# Reading a nanobody interface: substitutions against an iron-containing redox enzyme family protein

The target is an iron-containing redox enzyme family protein from Sessilibacter corallicola; the sequence shown may be one domain of it.

Target sequence: MAETAFIDELNVLVKNRWESIYKGAFFTYIGENQMDKDLYASFMYELYHYTRHNSINQAVAANATSPEDRGLLKFAYKHALEELGHENMVLADLKRVGVDPDVVVESLPLPPTNALTAFIYQTALNQGAKARLGYSFWAEDCYGYIDGLLTKIRTDLQLVDKDMSFFVAHSTIDEKHSEEVEEAIAGFVHTKEEMQAVAQVADTTLYLTGKLLDESLSRYLSGWSPKYLSSVDKAA

Starting nanobody (VHH), the first template: EVQLQASGGGLVQAGGSLRLSCAASRSIADLYQTGWYRQAPGKQRELVASISSSGKTNYPDSVKGRFAISRDNAENTVYLQMNSLKPEDTAVYYCNTLTFPFRSFWGQGTQVTVSS

All structures and all effects on binding described here come from a structure prediction model and its scoring of the interface; none has been measured. Residues are numbered sequentially along each chain as shown, not by an antibody numbering scheme.

## Trial 1: proline in place of Ser104

This variant carries proline in place of Ser104, in CDR3 of the nanobody. It ranks about level with the template, so the starting design stays in place. In the template, the Ser104 side chain hydrogen-bonds to the target's Thr151 and rests against the target's Asp147. Proline's side chain cannot form that hydrogen bond, yet the ranking hardly moves. The model gives no dependable placement for the variant, so the contacts do not explain the tie.

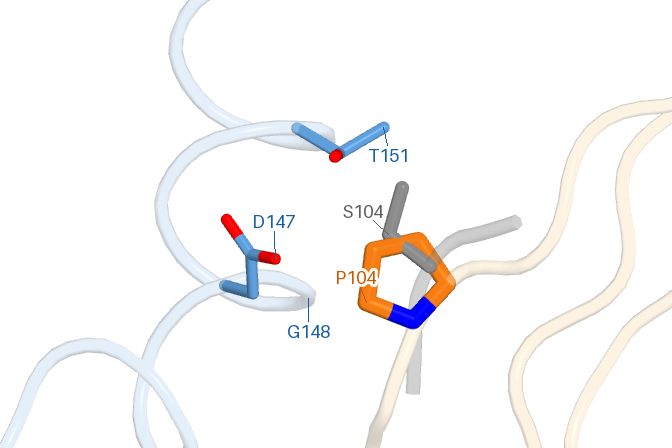
Proline in place of the nanobody's Ser104, near Asp147, Gly148 and Thr151 of the target; the old side chain is gray, the new one orange and the target's residues blue. Throughout, dashed lines are the polar contacts of just the one model drawn; the text follows the consensus of the predictions, so the two can differ.

## Trial 2: asparagine in place of Tyr32, methionine in place of Phe102, glycine in place of Ser104

The next variant combines asparagine in place of Tyr32 (CDR1) with methionine in place of Phe102 and glycine in place of Ser104 (both CDR3). It underperforms the template in silico, and the template is unchanged. There, Tyr32 lies against the target's Gly31, while Phe102 covers a largely nonpolar patch of the target: Tyr22, Phe27, Ile30, Gly31, Gly148 and Leu149. Ser104 contacts the target's Asp147 and Thr151. The variant gives up two aromatic rings and a hydrogen-bonding side chain, which probably weakens the interface. The three substitutions arrive together, so none can be singled out, and the variant's own contacts are not reliably modelled.

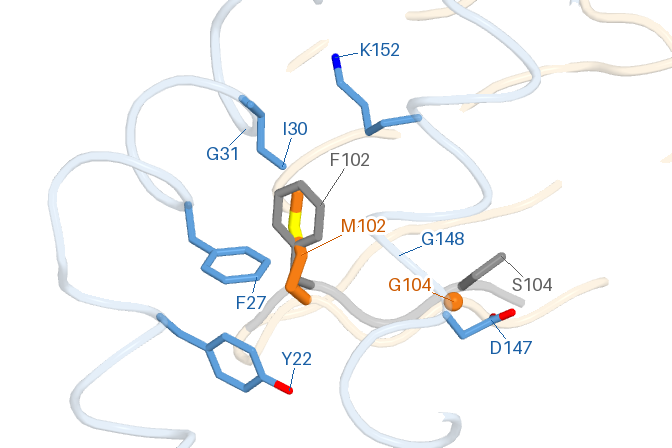
Methionine in place of Phe102 and glycine in place of Ser104, with Tyr22, Phe27, Ile30, Gly31, Asp147, Gly148 and Lys152 of the target.

## Trial 3: tyrosine in place of Gln33, isoleucine in place of Pro101, arginine in place of Ser104

Here tyrosine replaces Gln33 (CDR1), isoleucine replaces Pro101 and arginine replaces Ser104 (both CDR3). The variant ranks lower than the template, which is kept. In the template, Gln33 hydrogen-bonds to the target's Thr155, Pro101 sits against the target's Tyr22, and Ser104 engages Asp147 and Thr151. Arginine's positive charge might look attractive beside Asp147, but any such benefit does not rescue the combination. All three new side chains are larger than the ones they replace, so crowding is a possible reason. With no trustworthy pose, the loss cannot be divided among them.

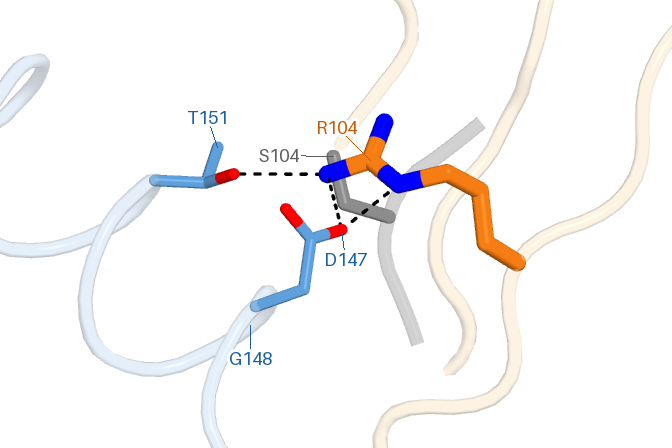
Arginine in place of Ser104, with Asp147, Gly148 and Thr151 of the target.

## Trial 4: tryptophan in place of Phe102

This variant has one substitution, tryptophan in place of Phe102 in CDR3. It outperforms the template in silico and becomes the new template. Trp102 still covers the target's Tyr22, Phe27, Ile30, Gly31 and Gly148, and it exchanges Leu149 for Lys152. The backbones of Trp102 and the target's Gly148 also form a hydrogen bond.

The nanobody shifts as well. Ser52 now hydrogen-bonds to the target's Glu32, and Leu47 moves from Thr155 to Gln34. Tyr32 leaves Gly31, and Gln33 loses its hydrogen bond to Thr155. The likeliest reason for the gain is that tryptophan offers a larger aromatic surface to a mostly nonpolar patch.

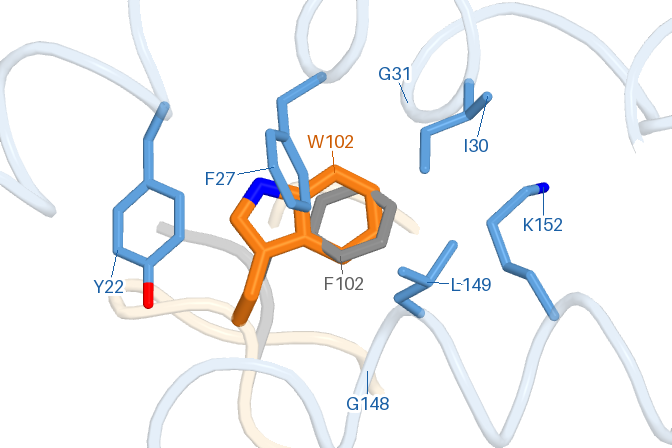
Tryptophan in place of Phe102, with Tyr22, Phe27, Ile30, Gly31, Gly148, Leu149 and Lys152 of the target.

## Trial 5: lysine in place of Ser52

Lysine in place of Ser52, in CDR2, is predicted to impair binding, so the Trp102 template stands. Ser52 makes a hydrogen bond to the target's Glu32 and lies against it. Lysine carries the opposite charge to Glu32, so a favorable pairing is conceivable on paper. The model does not settle on a reliable position for the variant, however, and the contacts cannot say why it falls short. Complementary charge alone evidently does not secure a better ranking here.

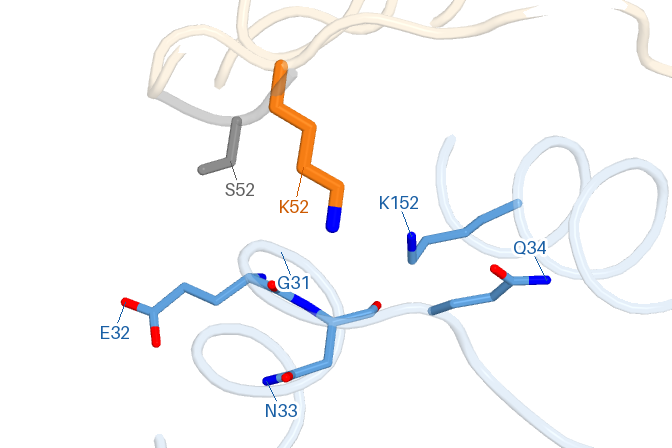
Lysine in place of Ser52, with Gly31, Glu32, Asn33, Gln34 and Lys152 of the target.

## Trial 6: methionine in place of Ser53, arginine in place of Ser54, lysine in place of Asn58

Three CDR2 substitutions come together: methionine in place of Ser53, arginine in place of Ser54 and lysine in place of Asn58. The variant is far less likely to bind, by the model, and the template does not change. In the template, Ser54 hydrogen-bonds to the target's Glu32, Ser53 only grazes that residue, and Asn58 sits at the edge of Glu32 and Gln34. Each replacement is longer than the original, so crowding along this loop is a plausible cause. The trial cannot show which substitution matters most.

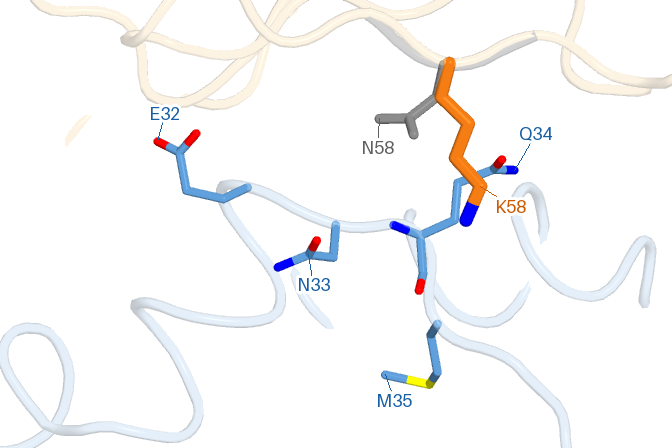
Lysine in place of Asn58, laid onto the earlier design's pose, with Glu32, Asn33, Gln34 and Met35 of the target.

## Trial 7: alanine in place of Leu98

Alanine in place of Leu98, at the start of the CDR3 contacts, is expected to reduce affinity by a large margin. The template is retained. Leu98 rests on the target's Gly148, Thr151 and Lys152. Alanine keeps the nonpolar character but removes most of the side chain, probably leaving too little surface to cover these residues. As the only substitution, it ties the predicted loss to this position.

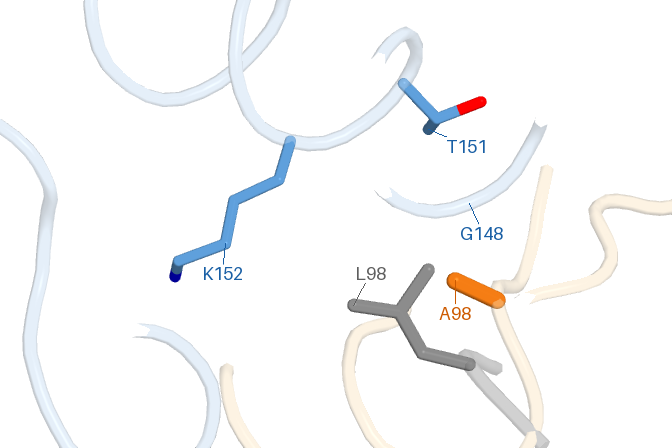
Alanine in place of Leu98, with Gly148, Thr151 and Lys152 of the target.

## Trial 8: leucine in place of Trp102

Leucine in place of Trp102 ranks lower than the template, which still carries tryptophan. Trp102 spans the target's Tyr22, Phe27, Ile30, Gly31, Gly148 and Lys152. Leucine is nonpolar too, but it is smaller and has no aromatic ring. That suggests greasiness alone is not enough at this position, although the variant's pose is too uncertain to show which contacts fail.

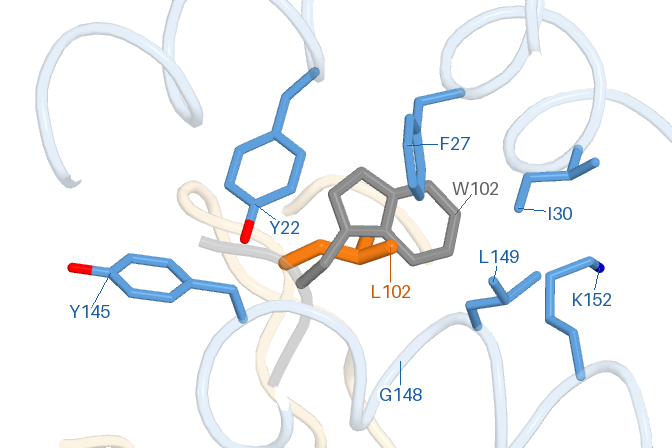
Leucine in place of Trp102, with Tyr22, Phe27, Ile30, Tyr145, Gly148, Leu149 and Lys152 of the target.

## Trial 9: glutamate in place of Trp102

With glutamate in place of Trp102, the variant is less likely to bind, by the model, and the template holds. The substitution puts a negative charge where a broad aromatic side chain had faced Tyr22, Phe27 and Ile30 of the target. A charged group is probably a poor match for these mostly nonpolar neighbors. Again, no dependable pose is available to check.

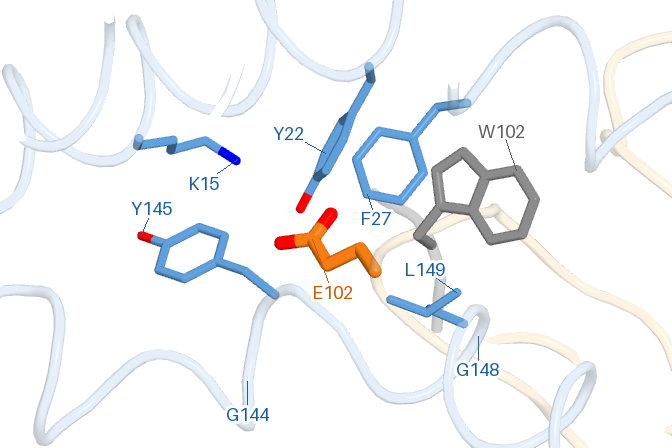
Glutamate in place of Trp102, with Lys15, Tyr22, Phe27, Gly144, Tyr145, Gly148 and Leu149 of the target.

## Trial 10: alanine in place of Ser53, leucine in place of Phe100, tyrosine in place of Trp102

This variant joins alanine in place of Ser53 (CDR2) to leucine in place of Phe100 and tyrosine in place of Trp102 (both CDR3). Its ranking is practically the same as the template's, and the template stays.

Tyr102 keeps contact with the target's Tyr22, Phe27 and Gly148 but gives up Ile30, Gly31 and Lys152. Its side chain gains a hydrogen bond to the backbone of Phe27, and its own backbone keeps the one with Gly148. Leu100 holds on to Tyr22 but loses Glu19, while Ala53 has no steady contact. Elsewhere, the nanobody's Tyr32 packs against Gly31 and hydrogen-bonds to the backbones of Phe27 and Gly31. Retaining an aromatic ring at 102 may help the variant keep pace, but the combination does not isolate that effect.

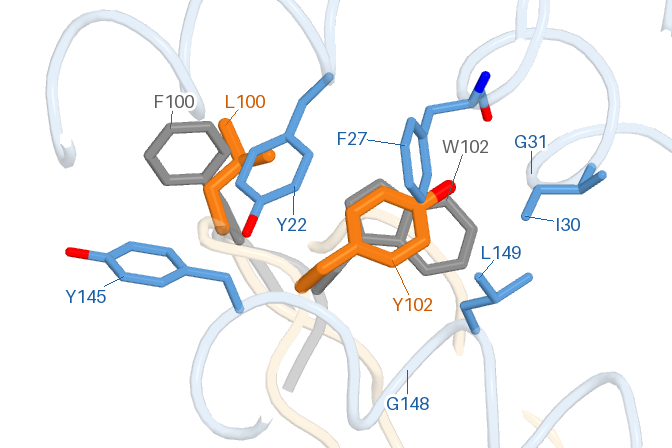
Tyrosine in place of Trp102 and leucine in place of Phe100, with Tyr22, Phe27, Ile30, Gly31, Tyr145, Gly148 and Leu149 of the target.

## Trial 11: threonine in place of Ser52, isoleucine in place of Leu98, aspartate in place of Ser104

Threonine replaces Ser52 in CDR2, while isoleucine replaces Leu98 and aspartate replaces Ser104 in CDR3. The variant ranks far higher than the template and takes its place.

Ile98 covers the same target residues as Leu98: Gly148, Thr151 and Lys152. Asp104 keeps the side-chain hydrogen bond to Thr151, although its negative charge lies close to that of the target's Asp147. Thr52 loses the hydrogen bond to Glu32 and merely approaches Gln34. The binder also shifts: Gln33 regains its hydrogen bond to Thr155 and Tyr32 returns to Gly31, while Ser54 loses its bond to Glu32. The recovered Thr155 contact may contribute, but the gain belongs to the set of three, and the contacts do not fully account for its size.

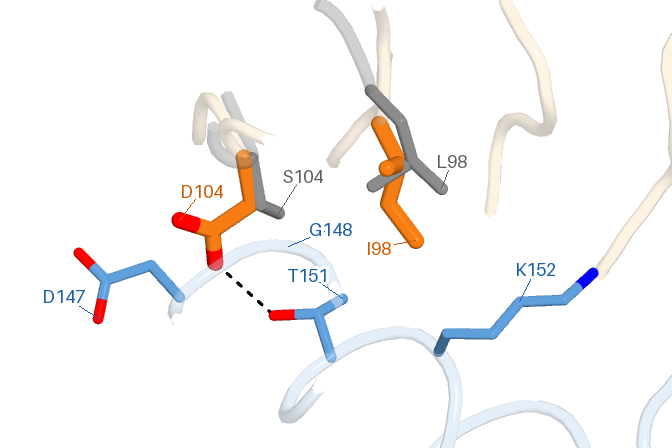
Aspartate in place of Ser104 and isoleucine in place of Leu98, with Asp147, Gly148, Thr151 and Lys152 of the target.

## Trial 12: arginine in place of Tyr32

Arginine in place of Tyr32, in CDR1, is predicted to improve binding, and the variant becomes the template. The contacts do not explain the gain. Tyr32 packs against the target's Gly31, whereas Arg32 only skims it. Hydrogen bonds also disappear elsewhere: Gln33 to Lys152, Tyr37 to the backbone of Thr155, and Asn58 to the backbone of Asp156. A higher ranking need not come with a longer list of contacts.

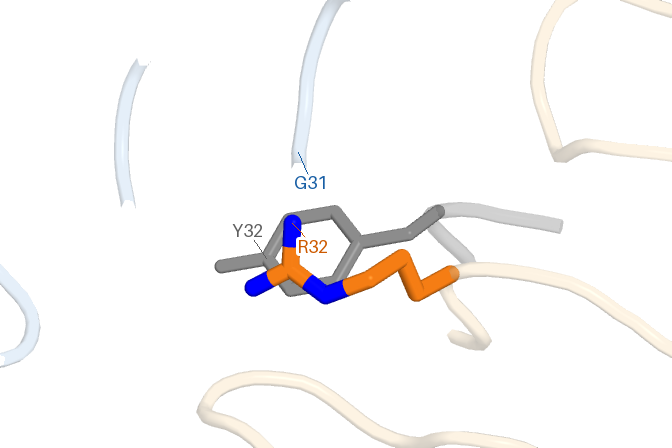
Arginine in place of Tyr32, with Gly31 of the target.

## Trial 13: serine in place of Asp104

Restoring serine in place of Asp104 underperforms the template in silico, so aspartate remains. Ser104 keeps the backbone hydrogen bond to the target's Asp147 and the side-chain bond to Thr151, and it removes the nearby like charges. Relief from that repulsion might be expected to help, yet the ranking falls. The one listed loss is Pro101's contact with Tyr22, which may not be the whole story.

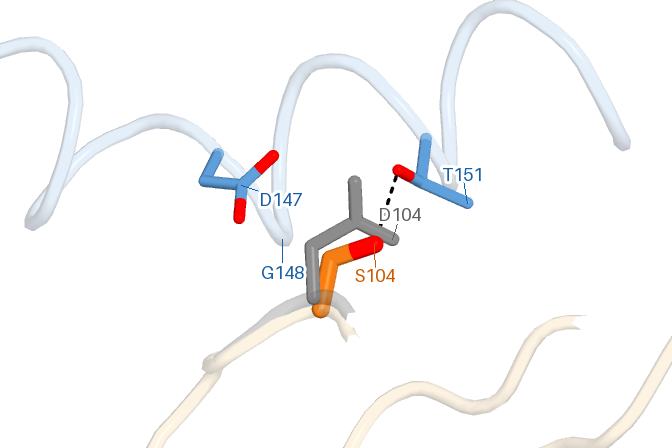
Serine in place of Asp104, with Asp147, Gly148 and Thr151 of the target.

## Trial 14: leucine in place of Arg103

Leucine in place of Arg103, in CDR3, makes next to no difference to the ranking, and the template is kept. Arg103 only skirts the target's Gly144 and Asp147; Leu103 stays near Gly144 alone. Arg32 gains packing on Gly31, while Trp102 loses its backbone hydrogen bond with Gly148. Because residue 103 touches the target so lightly, its charge and shape probably matter little.

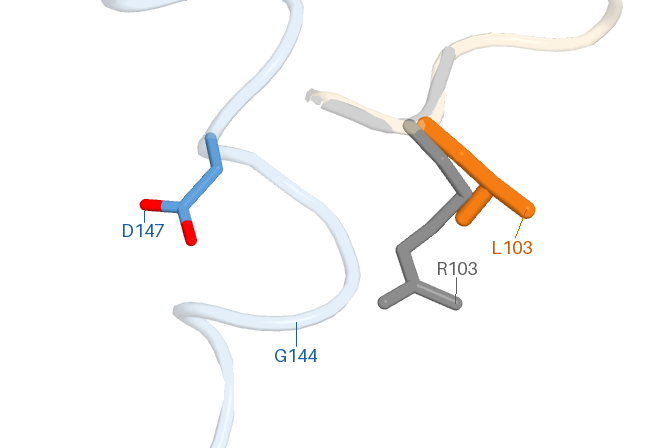
Leucine in place of Arg103, with Gly144 and Asp147 of the target.

## Trial 15: serine in place of Arg32

Serine in place of Arg32 is expected to reduce affinity greatly, and the template keeps its arginine. On contacts alone this is surprising. The Ser32 side chain hydrogen-bonds to the backbone of the target's Gly31, Gln33 gains a bond to Lys152, and Lys56 gains one to Asn33. The only listed loss is Gln44's packing on Lys162. Losing arginine's size and positive charge may matter, but the contacts do not show how.

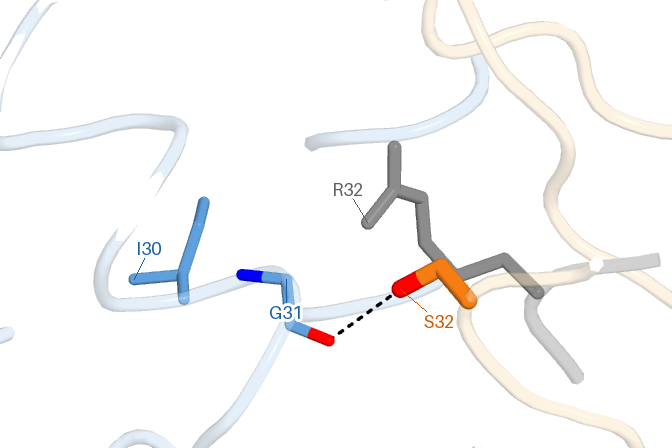
Serine in place of Arg32, with Ile30 and Gly31 of the target.

## Trial 16: tryptophan in place of Asp104

Tryptophan in place of Asp104 ranks far lower than the template, which is unchanged. Trp104 makes contacts of its own, packing on the target's Gly148, Thr151 and Lys152 and hydrogen-bonding to the backbone of Gly148. The binder shifts, however, and both Gln33 and Tyr37 lose their hydrogen bonds to Thr155. The bulky ring probably fits only by disturbing the rest of the interface.

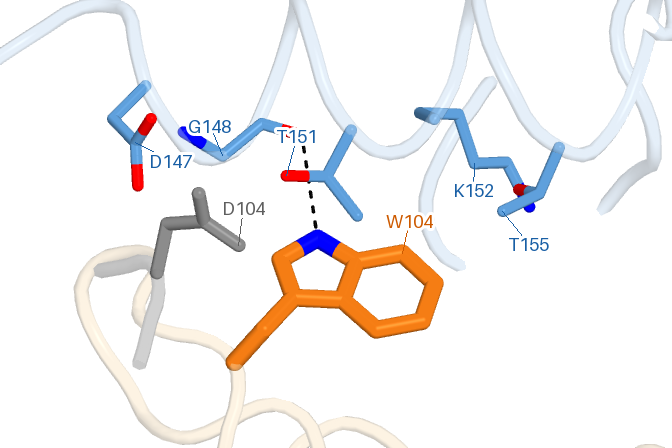
Tryptophan in place of Asp104, with Asp147, Gly148, Thr151, Lys152 and Thr155 of the target.

## Trial 17: methionine in place of Trp102

Methionine in place of Trp102 is far less likely to bind, by the model, and the template stands. Methionine is nonpolar and fairly long, but it lacks the broad aromatic surface that Trp102 lays over the target's Tyr22, Phe27 and Ile30. That is the probable reason, though the variant's pose is not dependable.

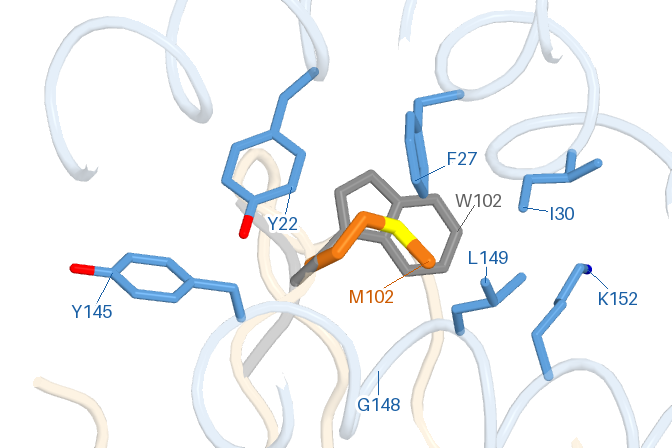
Methionine in place of Trp102, with Tyr22, Phe27, Ile30, Tyr145, Gly148, Leu149 and Lys152 of the target.

## The overall best design

The best design is the template set in Trial 12. It carries Arg32, Thr52, Ile98, Trp102 and Asp104, and it ranks far above the starting nanobody.

Final nanobody: EVQLQASGGGLVQAGGSLRLSCAASRSIADLRQTGWYRQAPGKQRELVASITSSGKTNYPDSVKGRFAISRDNAENTVYLQMNSLKPEDTAVYYCNTITFPWRDFWGQGTQVTVSS

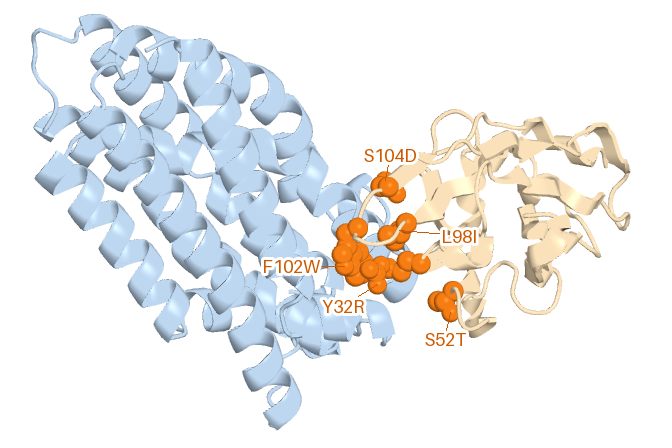
The whole final complex, with the target pale blue, the binder pale orange and the side chains that differ from the start shown as orange spheres.

## What this target wants from a binder

The predictions favor a broad aromatic side chain at position 102, facing the target's Tyr22, Phe27, Ile30 and Gly148. Tryptophan ranks above phenylalanine, leucine, glutamate and methionine in single substitutions. Tyrosine holds level, but only alongside two other changes.

Position 98 needs a branched nonpolar side chain over Gly148, Thr151 and Lys152. Leucine and isoleucine both serve, while alanine is too small.

At position 104, the predictions favor a compact polar residue that reaches Thr151. Aspartate ranks above serine in the later template despite its closeness to Asp147, and tryptophan should be avoided. At position 32, arginine ranks above tyrosine and far above serine, for reasons the contacts leave open.

In CDR2, long side chains look risky: lysine at 52 ranks lower alone, and the bulky trio at 53, 54 and 58 falls much further. Threonine at 52 is acceptable within a successful combination. Position 103 appears tolerant.

Finally, Gln33, Tyr37, Asn58 and Tyr59 hold the target's Thr155 and Gln158 through hydrogen bonds in the final model. None was tested alone, so keeping them is a sensible default, not a demonstrated rule.